# Substitutions in a minibinder against a bacterial 2Fe-2S ferredoxin-type protein

The target is a bacterial 2Fe-2S ferredoxin-type domain-containing protein.

Target sequence: MISIFFIGPDEGERRVDAPVGLSVMEAAKAAGVRGVVAECGGSLSCATCHVYVDPACLHAMPPMSADEDAMLDAVASERRETSRLSCQLLVSENLDQVRFQLPETQT

Starting binder sequence: SIREIVRARLMFIRDFLKRNGVVVDERLERYIEVIIEHAEEMERPLRVLVRMIREGRISAENARLTILQAMRKIERDQ

Co-folded model of the target and the binder:
Amino acid sequence: MISIFFIGPDEGERRVDAPVGLSVMEAAKAAGVRGVVAECGGSLSCATCHVYVDPACLHAMPPMSADEDAMLDAVASERRETSRLSCQLLVSENLDQVRFQLPETQT
Amino acid sequence: SIREIVRARLMFIRDFLKRNGVVVDERLERYIEVIIEHAEEMERPLRVLVRMIREGRISAENARLTILQAMRKIERDQ
């Protein structure tokens, strides 16, 4: 189990203890982190799982697939260089202490 | 043309939604037409979405959510 952090637009930092083997999205949902809209099934369809990775933590990120890259062009929030789809990030030991910023909720 | 490609993809997605019991109302039909007007920026994500549908990797509800997110992106960019 590792610790990861979510920083909301209207809230401070939220620490989440995440079991190895879940996606970052699944860990956030299980912990009740606001601003992460869950979808399931191992799908890249969750343009709603968009997060910004703290620039200091970019080195810990796995390579982005071409499919994730393409789907990031359809997210409602602004795409940045730090953008990832949290459903595509598997919790592993190398993600310990990684920080994610949540985009503003799109309604 | 890229516009024709994107239209064909959106028609495929719409038919998928209908076959799986997802309501395609006038609003969603209108969103499809707007997305076609932004074909160059939407070609890549819609290509992936169509592939995911053909591979059985996405539910109809999540495909609909992807269309809604694309529309919200277009609205934000305007």
């Amino acid at each position: 189990m590792i610790s990861i952090f979510f920083i909301g637009p209207d809230e401070g930092e939220r620490r989440v203890d995440a079991p190895v083997g879940l996606s970052v999205m699944e860990a956030a949902k299980a912990a009740g982190v606001r601003g992460v809209v869950a979808e399931c099934g191992g799908s890249l369809s969750c343009a709603t799982c968009h997060v910004y990775v703290d620039p200091a933590c970019l080195h810990a990120m796995p390579p982005m697939s071409a499919d994730e890259d393409a789907m990031l062009d359809a997210v409602a929030s602004e795409r940045r260089e730090t953008s990832r789809l949290s459903c595509q990030l598997l919790v592993s030991e190398n993600l310990d202490q990684v920080r994610f910023q949540l985009p503003e909720t799109q309604t | 043309s890229i516009r024709e490609i994107v239209r064909a993809r959106l028609m495929f997605i719409r038919d998928f939604l209908k076959r799986n019991g997802v309501v395609v109302d006038e609003r969603l039909e209108r969103y499809i037409e707007v997305i076609i007007e932004h074909a160059e920026e939407m070609e890549r994500p819609l290509r992936v979405l169509v592939r995911m549908i053909r591979e059985g990797r996405i539910s109809a509800e999540n495909a609909r959510l992807t269309i809604l997110q694309a529309m919200r992106k277009i609205e934000r960019d305007q």

The structures and binding effects described here all come from computation, and none has been measured.

Variant 1. The substitution is P to K at position 45, in the binder's third helix, where proline rests against target M71, D73 and A74. This change is thought to leave the binder far less able to bind the target. No reliable complex is predicted, perhaps because a long, charged side chain cannot fit where the compact ring sits. The starting design remains the current lead.

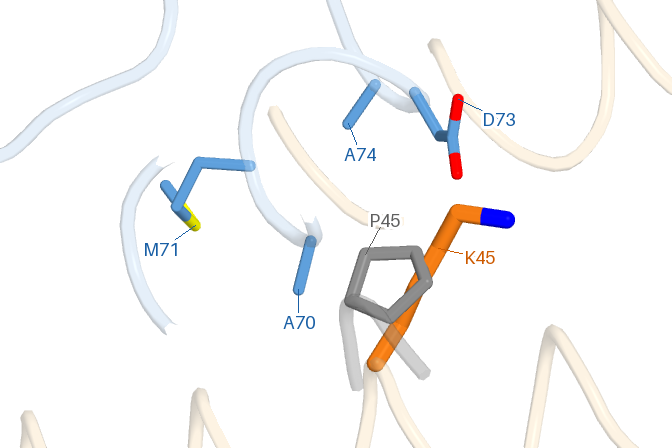
P to K at binder position 45, with the old side chain in gray, the new one in orange, and target A70, M71, D73 and A74 in blue. Only one of the repeated predictions is pictured each time, with dashes for its possible hydrogen bonds; some don't hold up in repeat predictions, and the text doesn't count them.

Variant 2. R to Q at position 44 replaces a third-helix arginine that lies against target D69 and A70 and forms salt bridges with target D69 and D73. The predicted effect on affinity is strongly detrimental, and the substitution is dropped. The binder cannot be placed with confidence. Glutamine can hydrogen bond but has no charge, so losing the salt bridges is a likely cause.

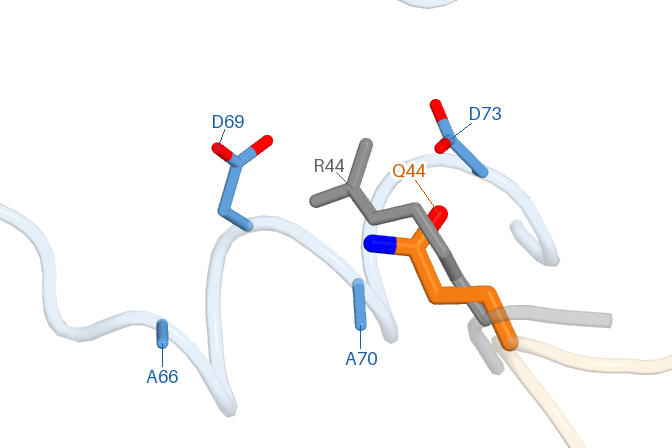
R to Q at binder position 44, with target A66, D69, A70 and D73.

Variant 3. M to F at position 42 changes a third-helix residue that only grazes target D73. Judged against the current lead, the modelled effect on binding is an improvement, and F42 is carried forward. The phenylalanine makes no lasting target contact. Elsewhere, binder R44 gains a hydrogen bond to the backbone of target D69 and binder L65 meets target E39 and C40, while binder M52 and Q69 lose some packing. The ring may act indirectly, by adjusting how the binder's helices sit.

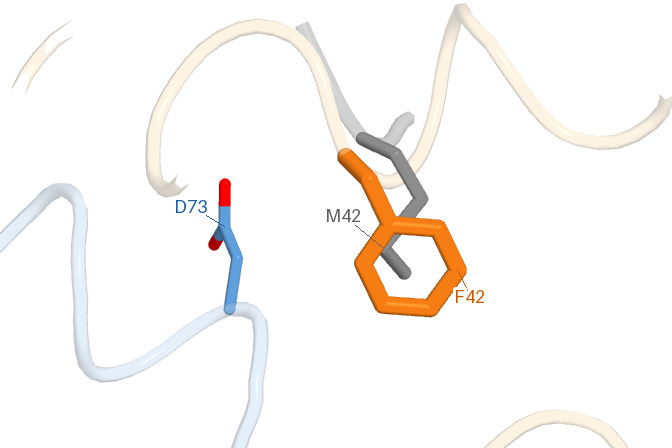
M to F at binder position 42, with target D73.

Variant 4. K to T at position 73, in the fourth helix, replaces a lysine that leans on target A74. In the prediction, this renders the binder much less potent at binding the target, so K73 stays. Threonine hydrogen bonds to the backbone of target V75, and some new packing appears elsewhere, but binder R44 and N62 lose their bonds to the backbone of target D69 and C40, respectively. The long, positive lysine may better suit this acidic part of the target.

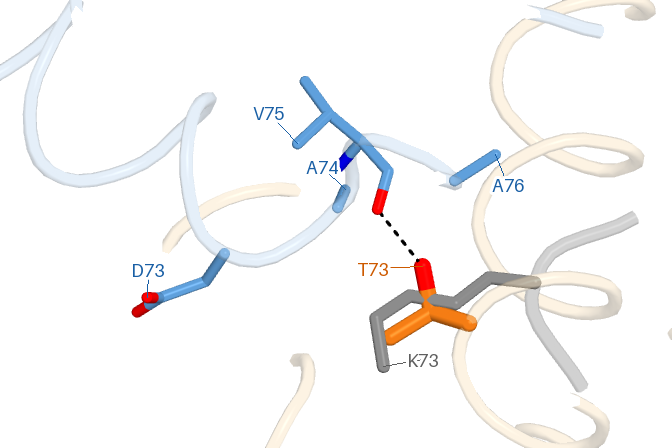
K to T at binder position 73, with target D73, A74, V75 and A76.

Variant 5. P to A at position 45 removes the ring that meets target M71, D73 and A74. On this prediction, binding would be far weaker, and the current lead stands. No dependable bound arrangement emerges. Since alanine is small, excess bulk cannot be the whole problem at this position; proline probably contributes its particular shape or its restraint on the backbone.

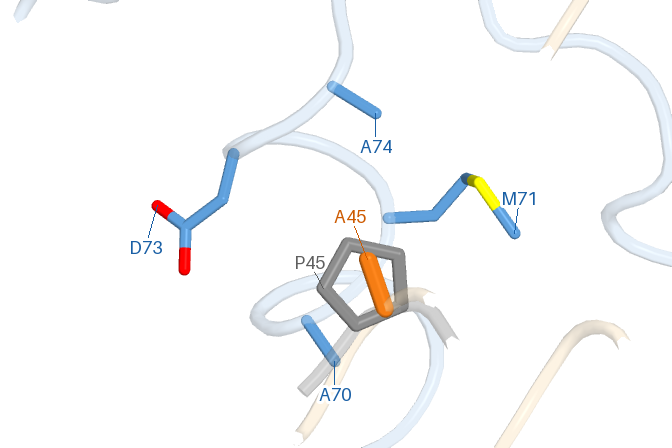
P to A at binder position 45, with target A70, M71, D73 and A74.

Variant 6. R to Q at position 51 replaces the third-helix arginine that forms a salt bridge with target D67. The computed verdict is roughly neutral, and the current lead keeps R51. Glutamine finds no stable partner. Binder F42, K73 and R76 gain contacts with target A74, D73 and A76, respectively, while binder N62 loses contacts. Either this salt bridge contributes little or the rearrangement makes up for it.

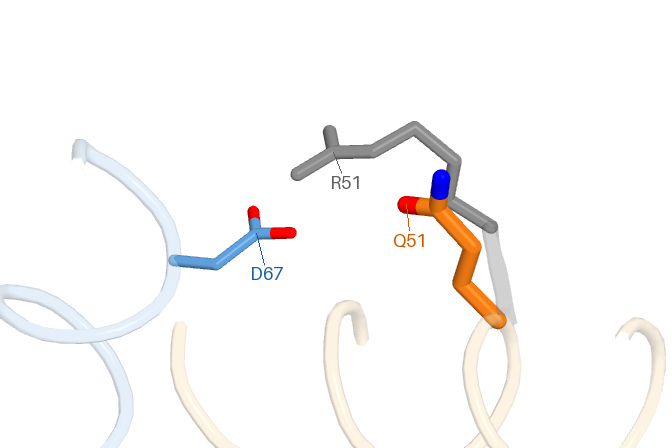
R to Q at binder position 51, with target D67.

Variant 7. V to Y at position 48 comes with K to N at position 73. The valine, in the third helix, nestles against target D67 and M71, and the lysine touches target A74. The pair is thought to leave the binder far less able to bind, and neither is kept. There is no trustworthy complex to inspect. Tyrosine may crowd the interface and asparagine may be too short, but their effects cannot be separated.

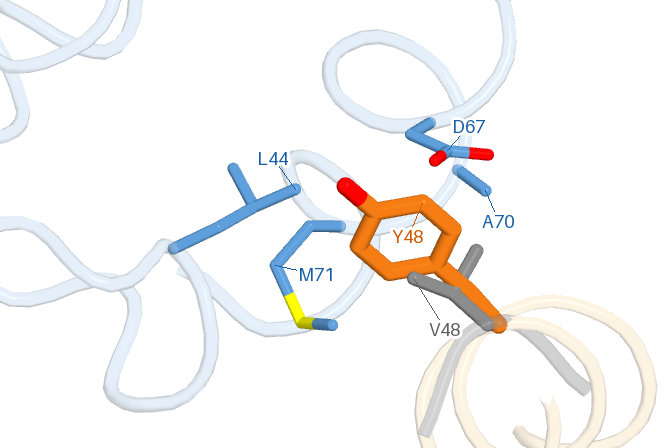
V to Y at binder position 48, laid onto the earlier design's pose, with target L44, D67, A70 and M71.

Variant 8. V to I at position 48 adds a single carbon to the side chain facing target D67 and M71. The expected effect on affinity is severely detrimental, so valine stays. The prediction finds no convincing placement for the binder. Isoleucine preserves valine's hydrophobic, branched character, which suggests that the space here is tightly limited.

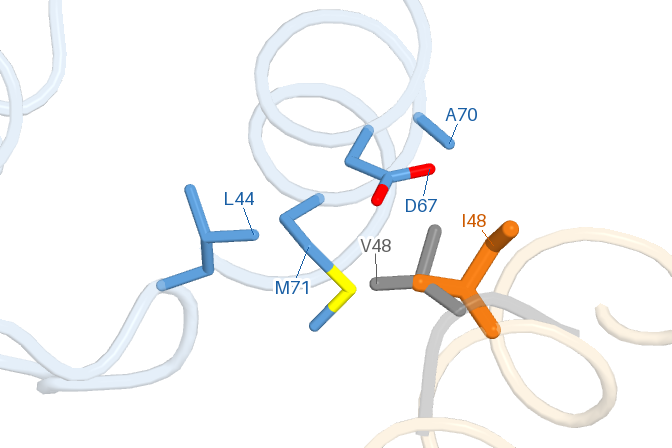
V to I at binder position 48, with target L44, D67, A70 and M71.

Variant 9. E to R at position 41 is combined with V to N at position 48, both in the third helix. The glutamate just brushes target D73, while the valine sits against target D67 and M71. Relative to the current lead, the predicted effect on binding is a large reduction, and both are discarded. The bound geometry is uncertain. A polar asparagine may be a poor neighbor for target M71, though the arginine could also be responsible.

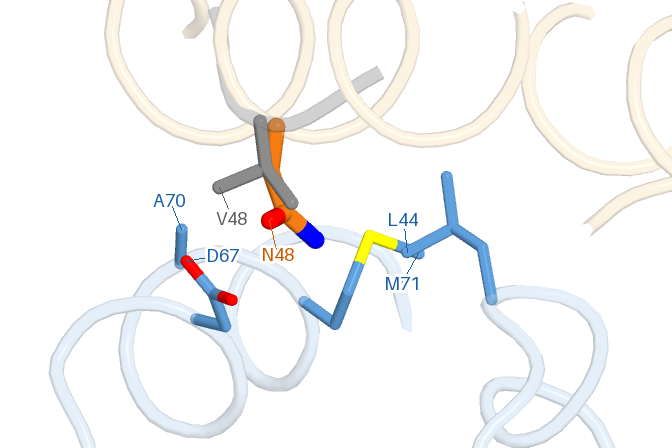
V to N at binder position 48, with target L44, D67, A70 and M71.

Variant 10. The substitution is R to M at position 44. The arginine pairs with target D69 and D73, bonds to the backbone of target D69 and touches target A70, with the like-charged target R79 nearby. Methionine is predicted to render the binder far less potent at binding, and it is not adopted. No well-defined complex results. As with glutamine, a fairly long but uncharged side chain seems unable to replace the attraction to the aspartates.

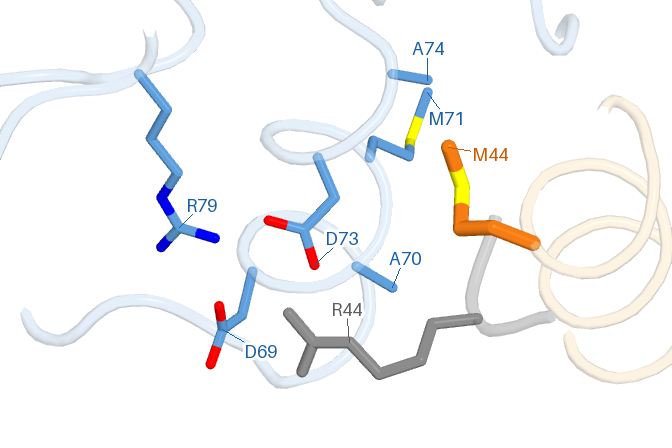
R to M at binder position 44, with target D69, A70, M71, D73, A74 and R79.

Variant 11. P to V at position 45 puts a small, branched hydrophobic residue where proline contacts target M71, D73 and A74. By this calculation, binding would be much weaker, and proline is retained. The binder again lacks a credible position on the target. Together with lysine and alanine, this points to a need for proline's own geometry.

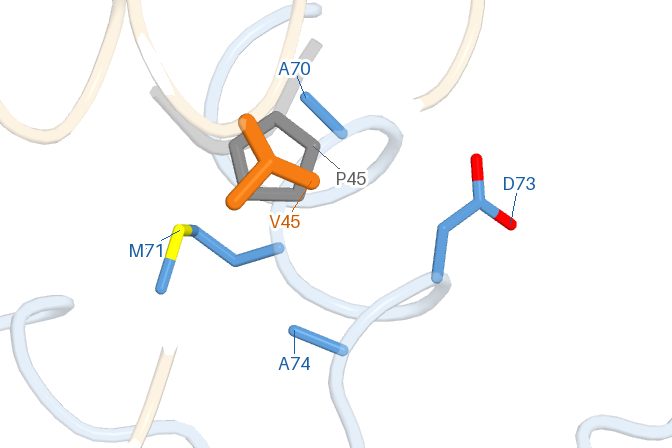
P to V at binder position 45, with target A70, M71, D73 and A74.

Variant 12. Q to I at position 69 replaces a fourth-helix glutamine that touches target A74 and hydrogen bonds to the backbone of target A74 and Q106. The computed verdict is a loss, leaving the current lead unchanged. Isoleucine lies against target V75 and A76, while binder N62 and L65 lose contacts with the target loop carrying C40 and S45. A bulky branch close to the backbone may nudge the helix away from that loop.

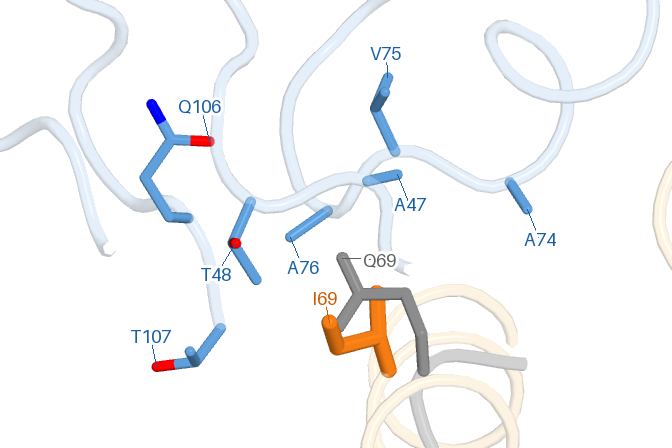
Q to I at binder position 69, with target A47, T48, A74, V75, A76, Q106 and T107.

Variant 13. F to V at position 42 shrinks a residue that has no persistent contact with the target. This variant is thought to be far less able to bind, so F42 stays. No reliable complex is available to explain the result. Methionine and phenylalanine are both larger than valine and more at home in a helix, so this position may support the binder's own structure.

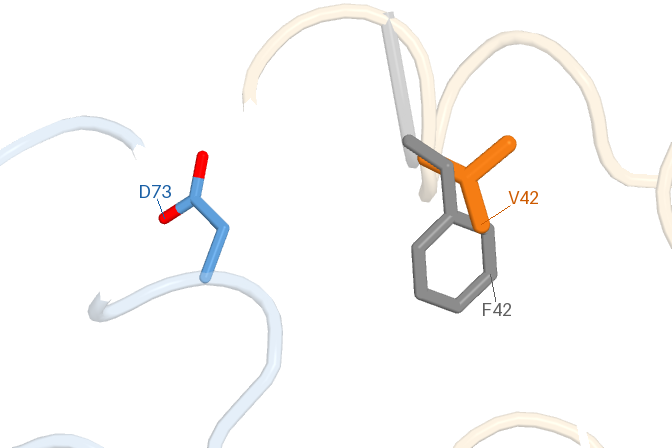
F to V at binder position 42, with target D73.

Variant 14. A to M at position 70 lengthens a fourth-helix residue that does not consistently reach the target. The predicted effect on affinity is beneficial, and this variant becomes the current lead. Methionine reaches target A74, binder P45 adds contact with target A70, and binder M52 regains target L44. Binder N62 trades its contacts with target C40 and S43 for a bond to the backbone of target E39. The longer side chain probably fills a gap beside the target helix.

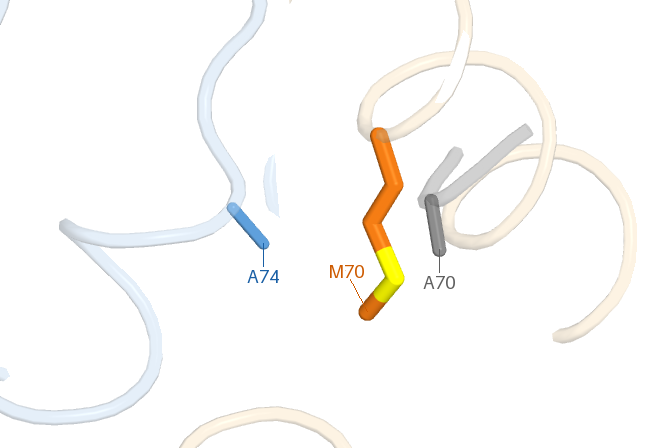
A to M at binder position 70, with target A74.

Variant 15. I to R at position 58, in a binder loop, accompanies R to N at position 76, in the fourth helix. The old residues make only glancing contact with target S43 and A76, respectively. Against the current lead, the modelled effect on binding is a reduction, and neither is kept. Binder R58 hydrogen bonds to target S45 and lies along target S45 and C46, while binder N76 bonds to the backbone of target A76. These added contacts do not explain the decline, and neither substitution can be singled out.

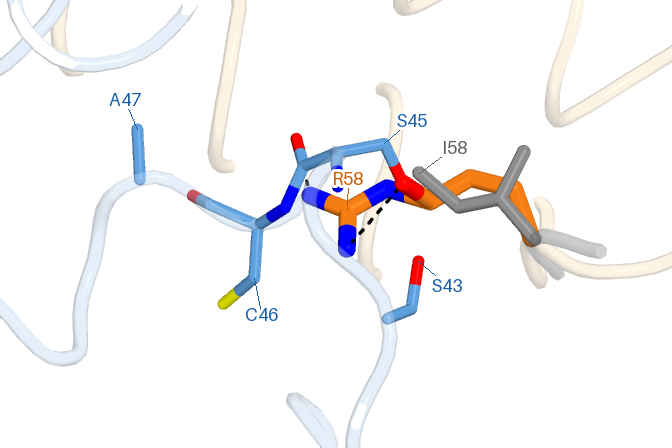
I to R at binder position 58, with target S43, S45, C46 and A47.

Variant 16. M to Y at position 52 replaces a third-helix methionine resting on target L44. As modelled, this renders the binder neither appreciably more nor less potent at binding, and the current lead is unchanged. Tyrosine contacts target S45 and D67 and hydrogen bonds to the latter. The new interactions appear to be worth about as much as the hydrophobic contact they replace.

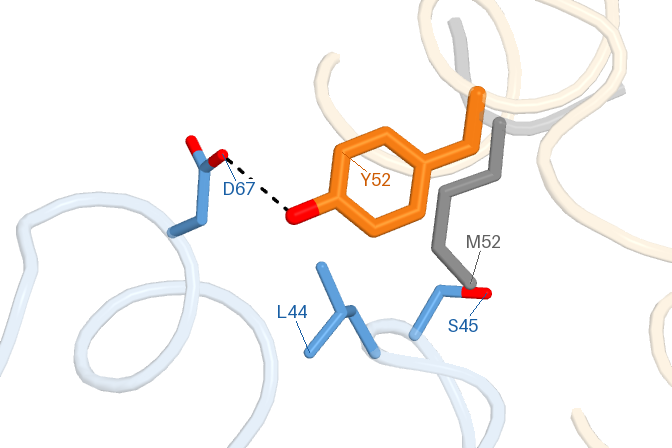
M to Y at binder position 52, with target L44, S45 and D67.

Variant 17. E to F at position 41 replaces the glutamate that skims target D73. On this prediction, binding would be weaker, so E41 stays. Phenylalanine likewise scarcely reaches target D73, so the contacts offer no explanation. A hydrophobic ring may simply be ill suited to the edge of the interface.

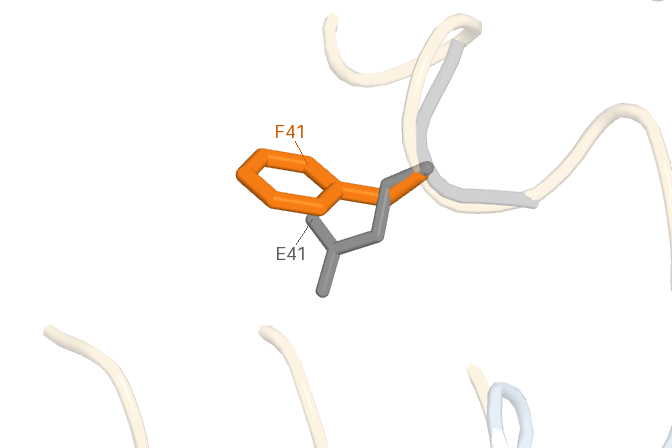
E to F at binder position 41, with no target residue near enough to be drawn.

Variant 18. M to Y at position 52 is paired with Q to A at position 69. In the current lead, the methionine touches target L44, while the glutamine lies against target A47 and T48 and bonds to the backbone of target A76. The computed verdict is a gain, and both are carried forward. Tyrosine touches and hydrogen bonds to target D67, and alanine only brushes the surrounding target residues. Binder N62 and L68 newly reach target C46 and T107, respectively. Because tyrosine alone is about neutral, alanine seems to make the difference, at least alongside Y52. Its small size may let the fourth helix settle closer than glutamine or isoleucine allows.

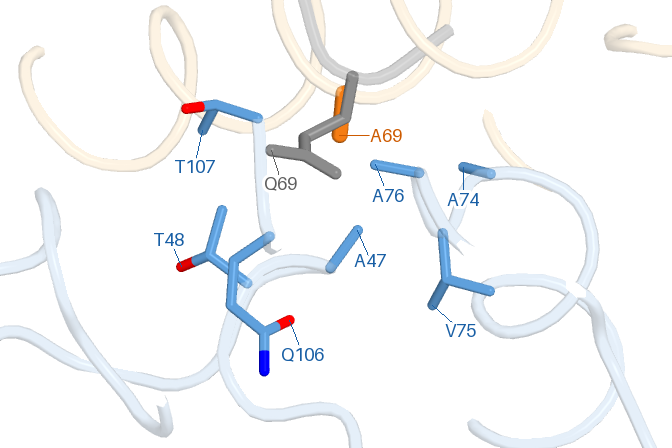
Q to A at binder position 69, with target A47, T48, A74, V75, A76, Q106 and T107.

Variant 19. R to H at position 44 comes with R to K at position 51. Binder R44 forms salt bridges with target D69 and D73 and touches target A70, while binder R51 pairs with target D67. The variant is thought to leave the binder far less able to bind, and the current lead stands. Its placement on the target is unresolved. The shorter, mostly uncharged histidine is the likelier cause, given the earlier results at both positions, but neither substitution is tested alone.

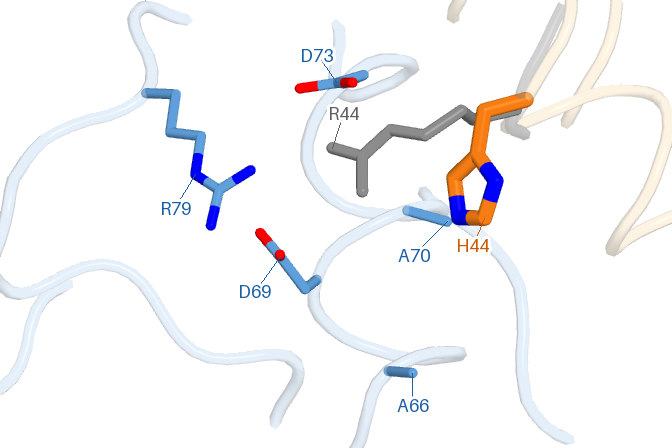
R to H at binder position 44, laid onto the earlier design's pose, with target A66, D69, A70, D73 and R79.

The best design overall is variant 18, which carries M to F at position 42, M to Y at position 52, Q to A at position 69 and A to M at position 70. It is predicted to bind far better than the starting design, and its interface is modelled with confidence.

Final binder sequence: SIREIVRARLMFIRDFLKRNGVVVDERLERYIEVIIEHAEEFERPLRVLVRYIREGRISAENARLTILAMMRKIERDQ

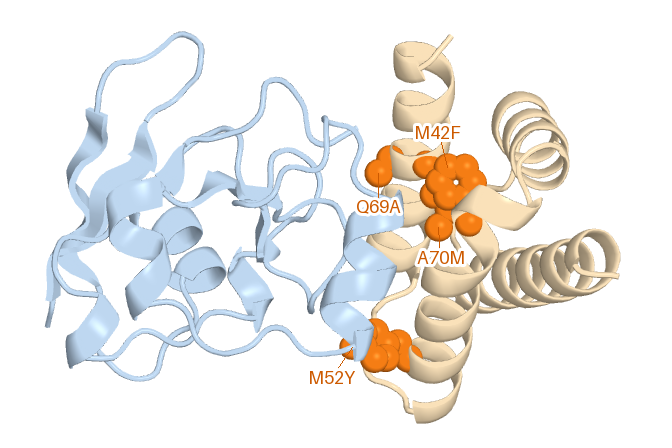
The whole final complex, with the target in pale blue, the binder in pale orange, and the side chains that differ from the start as orange spheres.

The predictions favor a binder that matches the acidic helical stretch from target D67 to A74 in both charge and shape. Binder positions 44, 45 and 48 appear to carry this interface: arginine at 44 to pair with target D69 and D73, proline at 45 to fit against target A70, M71, D73 and A74, and valine at 48 to tuck against target D67 and M71. Binder R51 and Y52 also engage target D67, but these positions are more forgiving, with glutamine at 51 and methionine at 52 doing about as well in single comparisons.

Around that core, the predictions favor phenylalanine at binder position 42, probably as internal support, methionine at 70 to reach target A74, and a small alanine at 69, tested only together with Y52. Lysine is strongly preferred to threonine at 73. In the final model, binder I58 and N62 extend the interface to target C46, while binder L68, R72 and R76 meet the target loops around A76 and T107.

The predictions argue against removing the charge at binder position 44, replacing the proline at 45 or enlarging the valine at 48 even slightly. They also disfavor phenylalanine at 41 and the β-branched residues tried at 42, 69 and 73. Added contacts alone are a poor guide, since a variant can gain hydrogen bonds to this target and still lose predicted affinity.